Designing a minibinder against a DUF985 domain-containing protein

The target is a DUF985 domain-containing protein from the PVC group of bacteria, and the sequence used here may be a single domain of it. The site combines strands and a loop near the N-terminus with an aromatic-rich stretch later in the chain and the C-terminal arginine.

Target sequence: MKTAKEWIGELGLAPHPEGGWYRRVYESELRLEGDCPAMTSIHYLLEGDDFSALHRLKSDEQWNFYAGDPITIHEIDPDGEYCSTVLGNGQFQHVVAAGHWFGATVEGDYALVGCTVVPGFDFTEFEMPSRDVLLAKFPNQHELIVRLSR

The starting binder, a helical protein of 93 residues: GLTAKEFLEEAGDDEWPIYEKFQEYGYFDDPELAMEIMVLLAKKGYKGLARFMLIQLGRVLDVSMRDVDELFEKMLENASPEELTKILMRAAR

The two are predicted to dock like this:
């Protein structure tokens, strides 16, 4: 099993603003309304001593498990309700629906996944607010927010 | 190395290629140059990209999102790259 450092070097991964390491590997030439790419995808690696901070997109994001330890995707839906999904150990993919707040943690060394965004990723639609803003939005999720915010 | 203006002339006008070039050059080792690039991008109308890059720089430097958001607001209020860099580096502890 390759180490996190070996994957980071071999796949050319760089730090992601949310946490972890990533590289864009595909952007559709097919365009949707407003000259938006139909799909974009990345390789994403998250180490156990890091986390993906809670963020939101206006697109669906499919996660596909590739290697490493299990990864937990944490979500707060628009109504403020928590759910989670674990990938690894025979569960390979999950779609975070557009408008859900989500982050991730790894129990162990690292997980390597693919993330595919439909419609394709747009810099203006990436929302990752401060802890204070998240606590104001979801007071019932205090512990989760303190854990998964910067 | 390149100045911020020379960087943008080489990178072109498309947001993702600009971002990839920024990452390839390892600008996290030169926060003032990184900030100069982000200020120029914001002035050219690439505000989403500039914010995304500032969050990434803040994450690498262990700066809170509260401080990152404050820096971005000051960037939009035309604070200089030098002033923004000083604030960033103080917050990085």
């Amino acid at each position: 099993m390759k180490t996190a450092k070996e994957w980071i070097g071999e796949l050319g991964l760089a730090p992601h603003p949310e946490g972890g390491w990533y590289r864009r590997v595909y952007e559709s030439e097919l365009r949707l309304e407003g000259d938006c790419p139909a799909m974009t995808s990345i390789h994403y690696l998250l180490e156990g001593d890091d986390f993906s901070a809670l963020h939101r997109l206006k697109s669906d994001e499919q996660w596909n498990f590739y290697a490493g330890d299990p990864i937990t995707i944490h979500e707060i839906d628009p109504d403020g309700e928590y759910c989670s999904t674990v990938l690894g150990n025979g569960q390979f993919q999950h779609v975070v629906a557009a408008g859900h707040w989500f982050g991730a943690t790894v129990e162990g060394d690292y997980a390597l996944v693919g993330c595919t965004v439909v419609p394709g990723f747009d810099f203006t639609e990436f929302e990752m607010p401060s802890r204070d803003v998240l606590l104001a939005k979801f007071p019932n999720q205090h512990e989760l927010i303190v854990r998964l915010s910067r | 190395g390149l100045t911020a203006k020379e960087f943008l002339e080489e990178a072109g006008d498309d947001e993702w290629p600009i971002y990839e070039k920024f990452q390839e050059y390892g600008y996290f080792d030169d926060p003032e140059l990184a900030m100069e690039i982000m200020v120029l991008l914001a002035k050219k109308g690439y505000k989403g990209l500039a914010r995304f890059m500032l969050i990434q720089l803040g994450r690498v430097l262990d700066v809170s999102m509260r401080d990152v958001d404050e820096l971005f607001e000051k960037m939009l209020e035309n604070a200089s790259p030098e002033e923004l860099t000083k604030i960033l580096m103080r917050a990085a502890r």

All structures and binding outcomes described here are computed predictions, not measurements. Each design makes one or two swaps in the working design, meaning the best binder so far. At the start, binder helix 2 lies against target Tyr22, Arg24 and Phe123, helix 4 covers target Pro17 and nearby phenylalanines, and helix 5 reaches target Met128 and Arg150.

The first design combines Glu15Val and Arg59Met. Binder Glu15 rests on target Phe123, while Arg59 touches target Gly19 and forms a salt bridge with Asp50, close to the like charge of Arg150. We'd expect weaker binding than the working design's. Val15 still meets target Phe123, and Met59 lies against target Pro17, Gly19 and Arg150. Losing the salt bridge may be the cost, though the swaps are not separated.

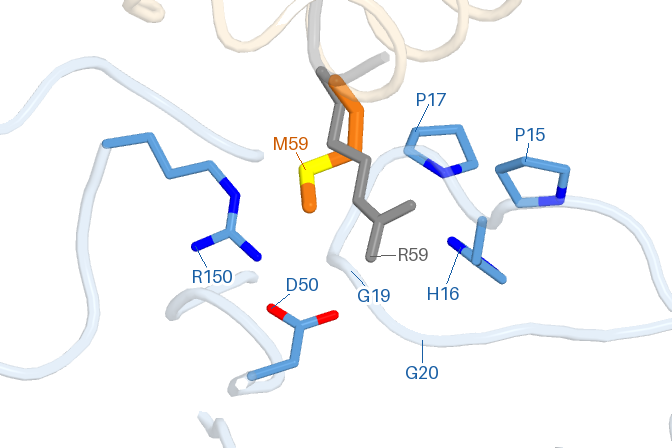
Arg59Met, with the old side chain in gray, the new in orange, and target residues including Gly19, Asp50 and Arg150 in blue. These views use one predicted model apiece and draw its polar contacts as dashes; only those that persist from model to model count as bonds in the text.

The next pairs Gln23Lys with Met65Ala. Binder Gln23 grazes target Ala14 and Tyr22, and Met65 sits against target Met128, Ser130 and Arg150. This variant is predicted to be a far weaker binder. Lys23 stays peripheral, while Ala65 keeps a backbone hydrogen bond to target Arg150 but cannot reach Met128. That missing packing seems the likelier cause.

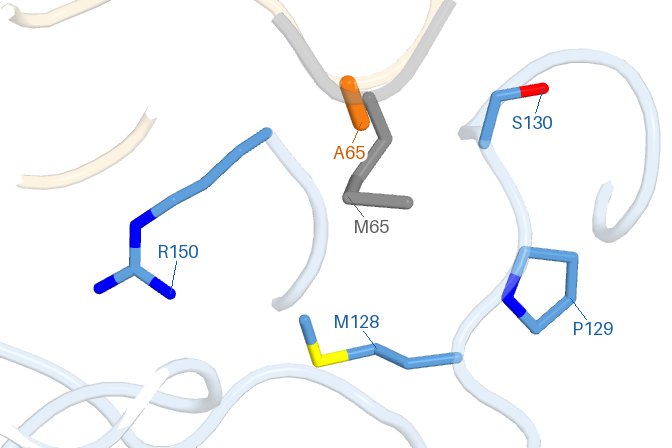
Met65Ala beside target Met128, Ser130 and Arg150.

Phe52Trp enlarges a ring nestled among target His16, Pro17, Phe121, Phe123 and Phe126. Next to the working design, it is modelled to bind about equally well. Tryptophan keeps those partners and adds target Tyr22, suggesting room for a larger aromatic but little reward. Like other neutral swaps, it is not carried forward.

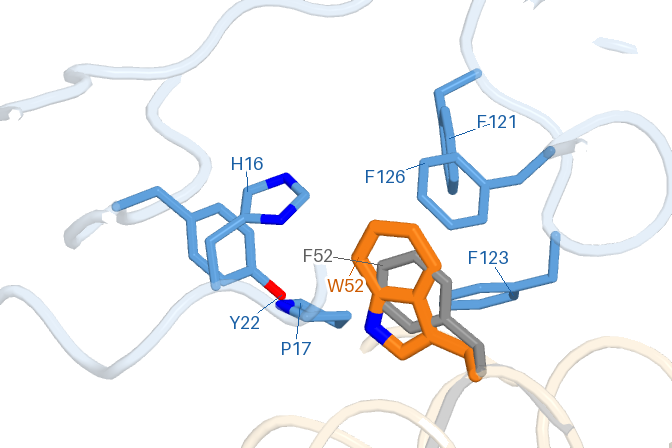
Phe52Trp among target His16, Pro17, Tyr22, Phe121, Phe123 and Phe126.

Tyr19Arg replaces a residue that leans on target Tyr22 and Phe123 and hydrogen-bonds to the former. Predicted affinity is essentially unaltered. Arginine reproduces these contacts, probably because its long stem and polar tip can stand in for the ring and hydroxyl.

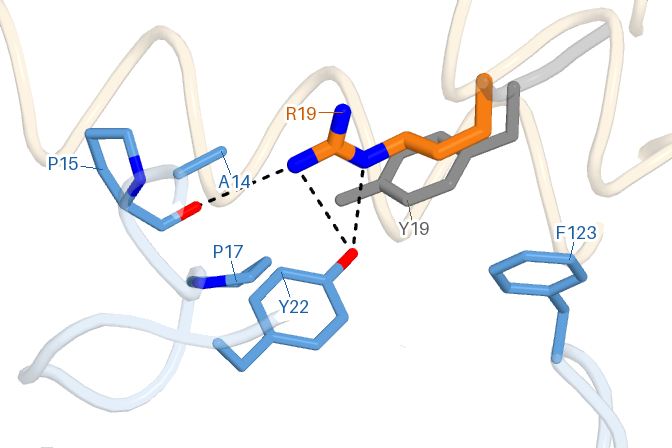
Tyr19Arg near target Tyr22 and Phe123.

Phe52Gly and Ile55Leu change two helix 4 residues that touch target Pro17, the first also meeting the target's phenylalanine cluster. The computed strength of binding shrinks sharply. The binder cannot be placed reliably on the target, so there are no new contacts to read. Glycine removes the whole ring and tends to destabilize helices, making it a likelier cause than the conservative leucine.

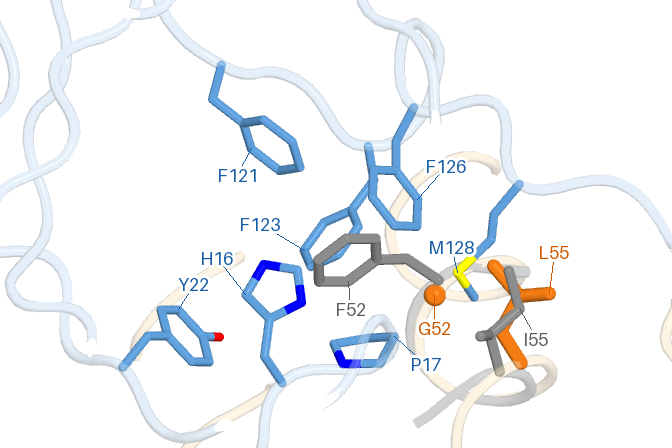
Phe52Gly and Ile55Leu with target Pro17, Phe121, Phe123 and Phe126.

Arg59Ile comes with Asp69Glu. Binder Arg59 pairs with target Asp50, whereas Asp69 only brushes target Ser130. We'd expect this design to bind more weakly. Ile59 contacts target Pro17 and Arg150, and Glu69 hydrogen-bonds to the backbone of target Ser130. Again a nonpolar residue at binder position 59 leaves target Asp50 without its partner, which may outweigh the new bond.

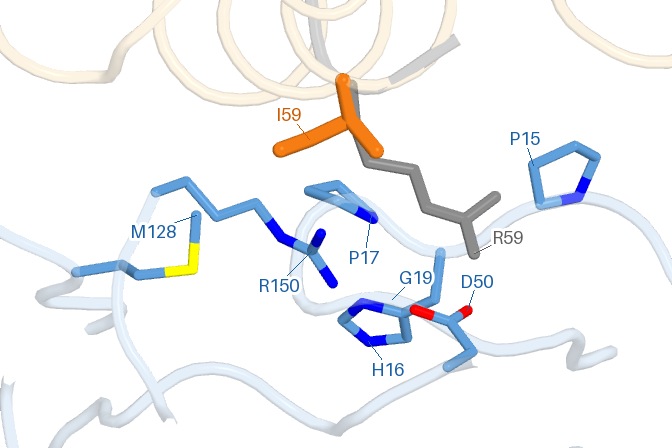
Arg59Ile near target Pro17, Asp50 and Arg150.

Gln23Leu alters a side chain at the fringe of target Ala14 and Tyr22. In predicted binding, the variant is little different from the working design. Leucine settles on target Ala14, but binder Tyr19 loses its hydrogen bond and Val60 leaves target Pro15, so small gains and losses may cancel.

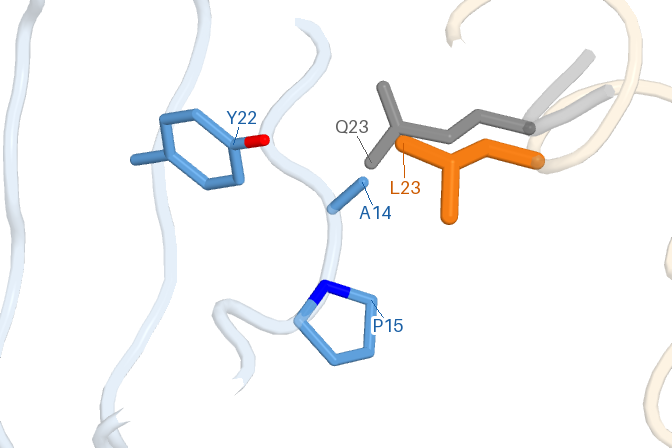
Gln23Leu beside target Ala14, Pro15 and Tyr22.

Leu49Ala and Ile55Tyr replace residues touching target Phe123 and Pro17, respectively. The design is predicted to bind about as well as the working design. Both contacts survive, Tyr55 also reaches target Phe126, and binder Arg51 hydrogen-bonds to the target backbone. Either both positions tolerate a change in size or the effects offset each other.

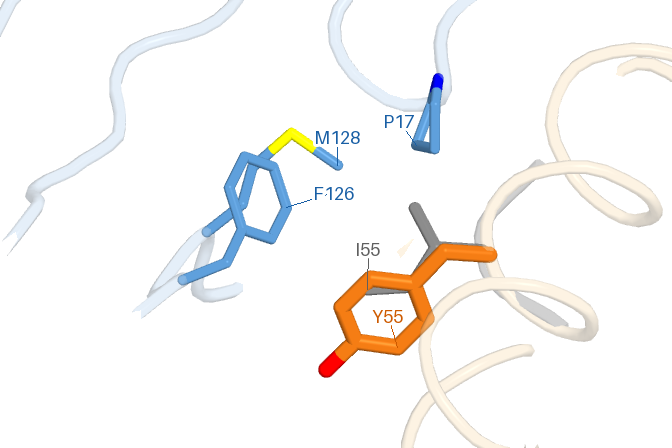
Ile55Tyr with target Pro17, Phe126 and Met128.

Phe52Leu with Arg59Met changes both the ring in the target's aromatic cluster and the partner of target Asp50. Predicted affinity is severely compromised. Leu52 keeps most of the ring's neighbors but loses target His16, and Met59 lies on target His16 and Pro17 with no salt bridge. The drop exceeds that of the earlier design containing Arg59Met, hinting that leucine fills this pocket less well than an aromatic ring.

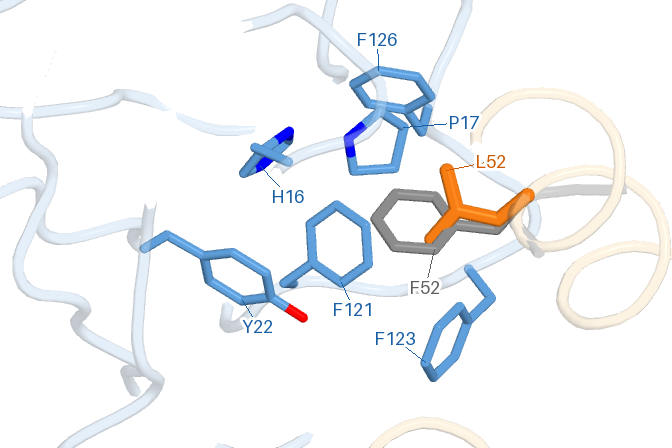
Phe52Leu among target His16, Pro17, Phe121, Phe123 and Phe126.

Leu49Ile moves the branch point of a side chain resting on target Phe123. The modelled strength of binding persists. Isoleucine keeps that contact, which seems undemanding about shape. Binder Tyr19 and Gln56 lose their hydrogen bonds to the target, suggesting that neither bond is essential.

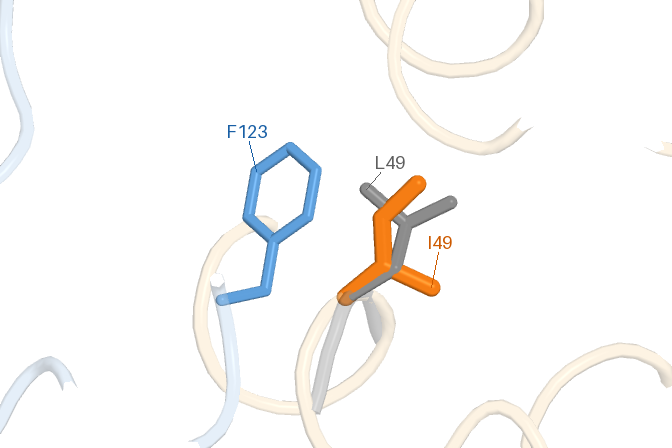
Leu49Ile beside target Phe123.

Gln23Asn and Ile55Pro alter the marginal contact with target Ala14 and Tyr22 and the packing against target Pro17. We'd expect binding to be weaker than the working design's. Asn23 touches target Ala14, Pro55 meets target Met128 instead of Pro17, and binder Tyr19 leaves target Phe123. Proline lacks the amide hydrogen a helix uses, so it may distort helix 4.

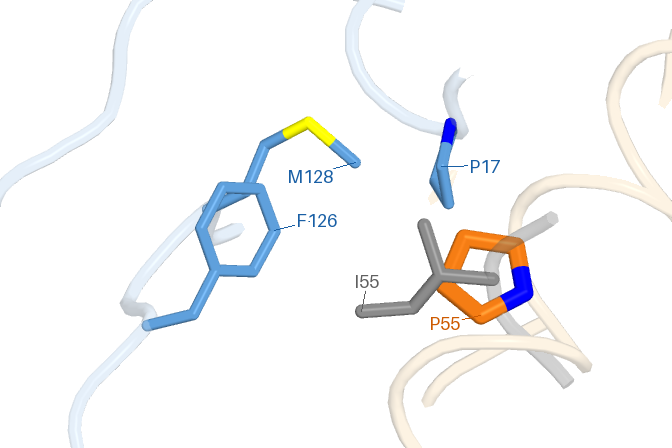
Ile55Pro near target Pro17, Phe126 and Met128.

Met65Phe replaces the methionine that lies against target Met128, Ser130 and Arg150. The variant is a weaker binder in the prediction. Phenylalanine has the same neighbors, but the backbone hydrogen bond to target Arg150 is gone. Taken with the alanine design, this suggests a spot suited to a long, flexible side chain.

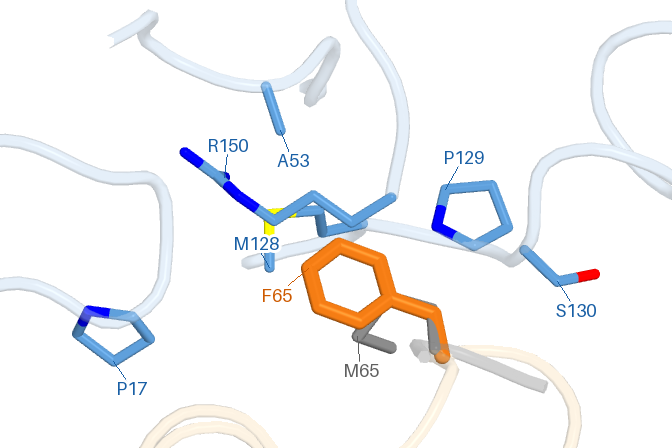
Met65Phe with target Met128, Ser130 and Arg150.

Gln56Leu changes a residue that touches target Pro17 and hydrogen-bonds to the backbone of Pro15. Next to the working design, still the starting sequence, it is predicted to bind better. Leucine gives up the bond and contacts both target prolines, while binder Arg59 gains a hydrogen bond to the backbone of target Gly20. The nonpolar proline rings probably favor a hydrocarbon neighbor. This becomes the working design.

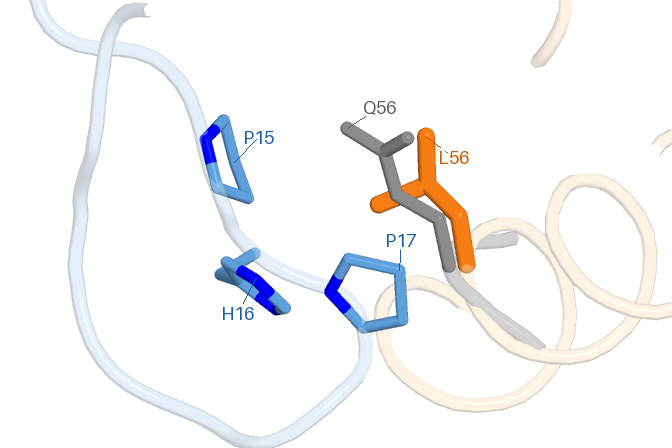
Gln56Leu beside target Pro15, His16 and Pro17.

Asp69Asn, made with Leu56 in place, removes the charge from a residue skimming target Ser130. Computed affinity is about the same. Asparagine makes equally faint contact, so this charge appears to matter little.

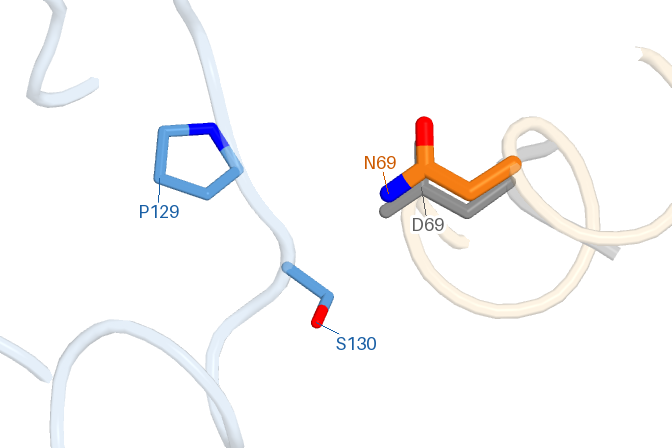
Asp69Asn near target Pro129 and Ser130.

Tyr19Trp is paired with Gly48Asn. Binder Tyr19 now hydrogen-bonds to target Tyr22 and rests on Phe123, while Gly48 hardly reaches target Phe123 and Thr124. The expected strength of binding holds roughly steady. Trp19 keeps the tyrosine's contacts and adds target Pro17, and Asn48 fits against target Phe123 and Thr124. The contacts do not explain why this brings no gain.

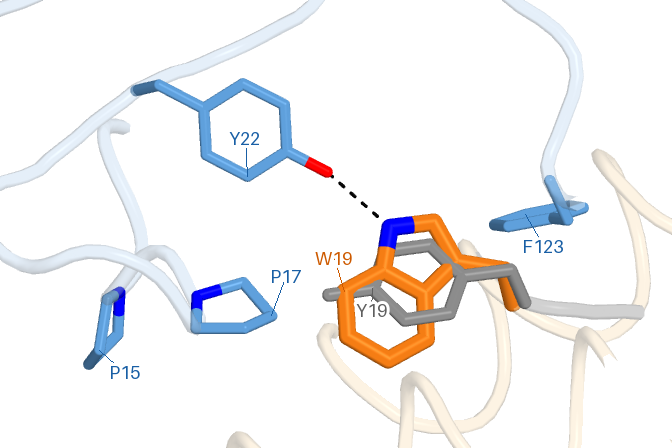
Tyr19Trp with target Pro17, Tyr22 and Phe123.

Glu24Asp is paired with Arg59Tyr. Binder Glu24 has no lasting target contact, while Arg59 bonds to target Asp50 and the backbone of His16 and Gly20, still near the positive Arg150. We'd expect stronger binding than the working design's. Tyr59 hydrogen-bonds to target Asp50 and the Gly20 backbone, and lies against target Pro15, Gly19 and Arg150. Binder Asp24 and Glu20 both form salt bridges with target Arg23. Unlike methionine or isoleucine, tyrosine may relieve charge repulsion while still satisfying target Asp50, but the new salt bridges could matter as much. Both swaps join the working design.

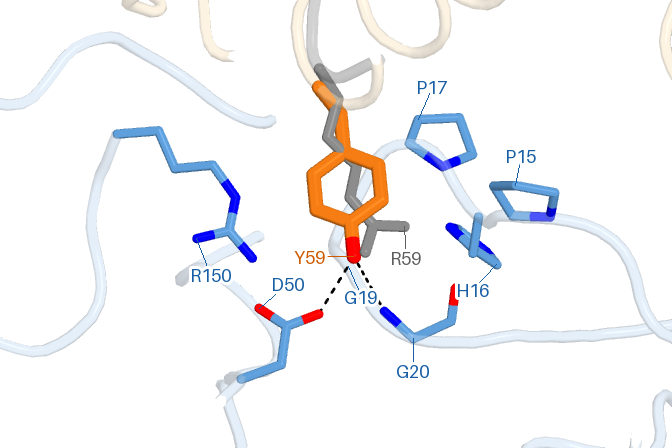
Arg59Tyr among target Pro15, Gly19, Gly20, Asp50 and Arg150.

Trp16Gln replaces a large ring that contacts target Tyr22, Arg24 and Phe123. The variant is predicted to be much the same in binding. Glutamine retains only target Arg24, now with a hydrogen bond, while binder Tyr19 moves against target Tyr22 and binder Glu20 loses its salt bridge. These changes plausibly balance, and Trp16 stays.

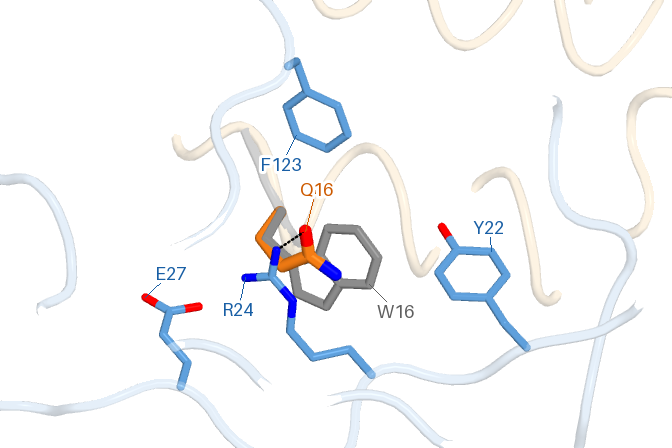
Trp16Gln near target Tyr22, Arg24, Glu27 and Phe123.

The best design overall carries Glu24Asp, Gln56Leu and Arg59Tyr. It is predicted to bind far better than the start, with a confidently modelled interface.

Final sequence: GLTAKEFLEEAGDDEWPIYEKFQDYGYFDDPELAMEIMVLLAKKGYKGLARFMLILLGYVLDVSMRDVDELFEKMLENASPEELTKILMRAAR

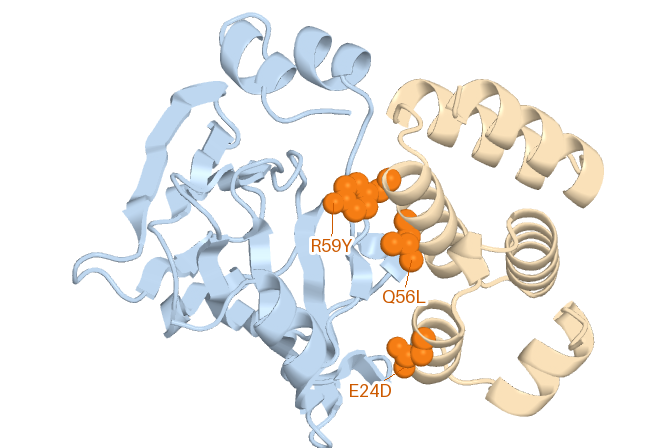
The final complex, with the target in pale blue, the binder in pale orange and side chains that differ from the start as orange spheres.

The predictions favor an interface centered on binder helix 4. Position 52 suits an aromatic ring, phenylalanine or tryptophan, between target His16, Pro17 and the phenylalanine cluster. Position 56 does better with leucine than glutamine against target Pro15 and Pro17, the only gain traced to a single swap. Position 59 appears to want a polar tip for target Asp50, and the best result combines tyrosine there with acidic binder residues 20 and 24 facing target Arg23. On helix 5, methionine is preferred at position 65, where it reaches target Met128 while keeping the backbone bond to Arg150.

Binder positions 16, 19, 23, 49 and 69 each accept at least one substitute with little predicted change, and extra contacts alone do not ensure a gain. The predictions argue against phenylalanine at binder position 65 and, with less certainty because these swaps come in pairs, against glycine or leucine at 52, proline at 55, purely nonpolar side chains at 59 and alanine at 65.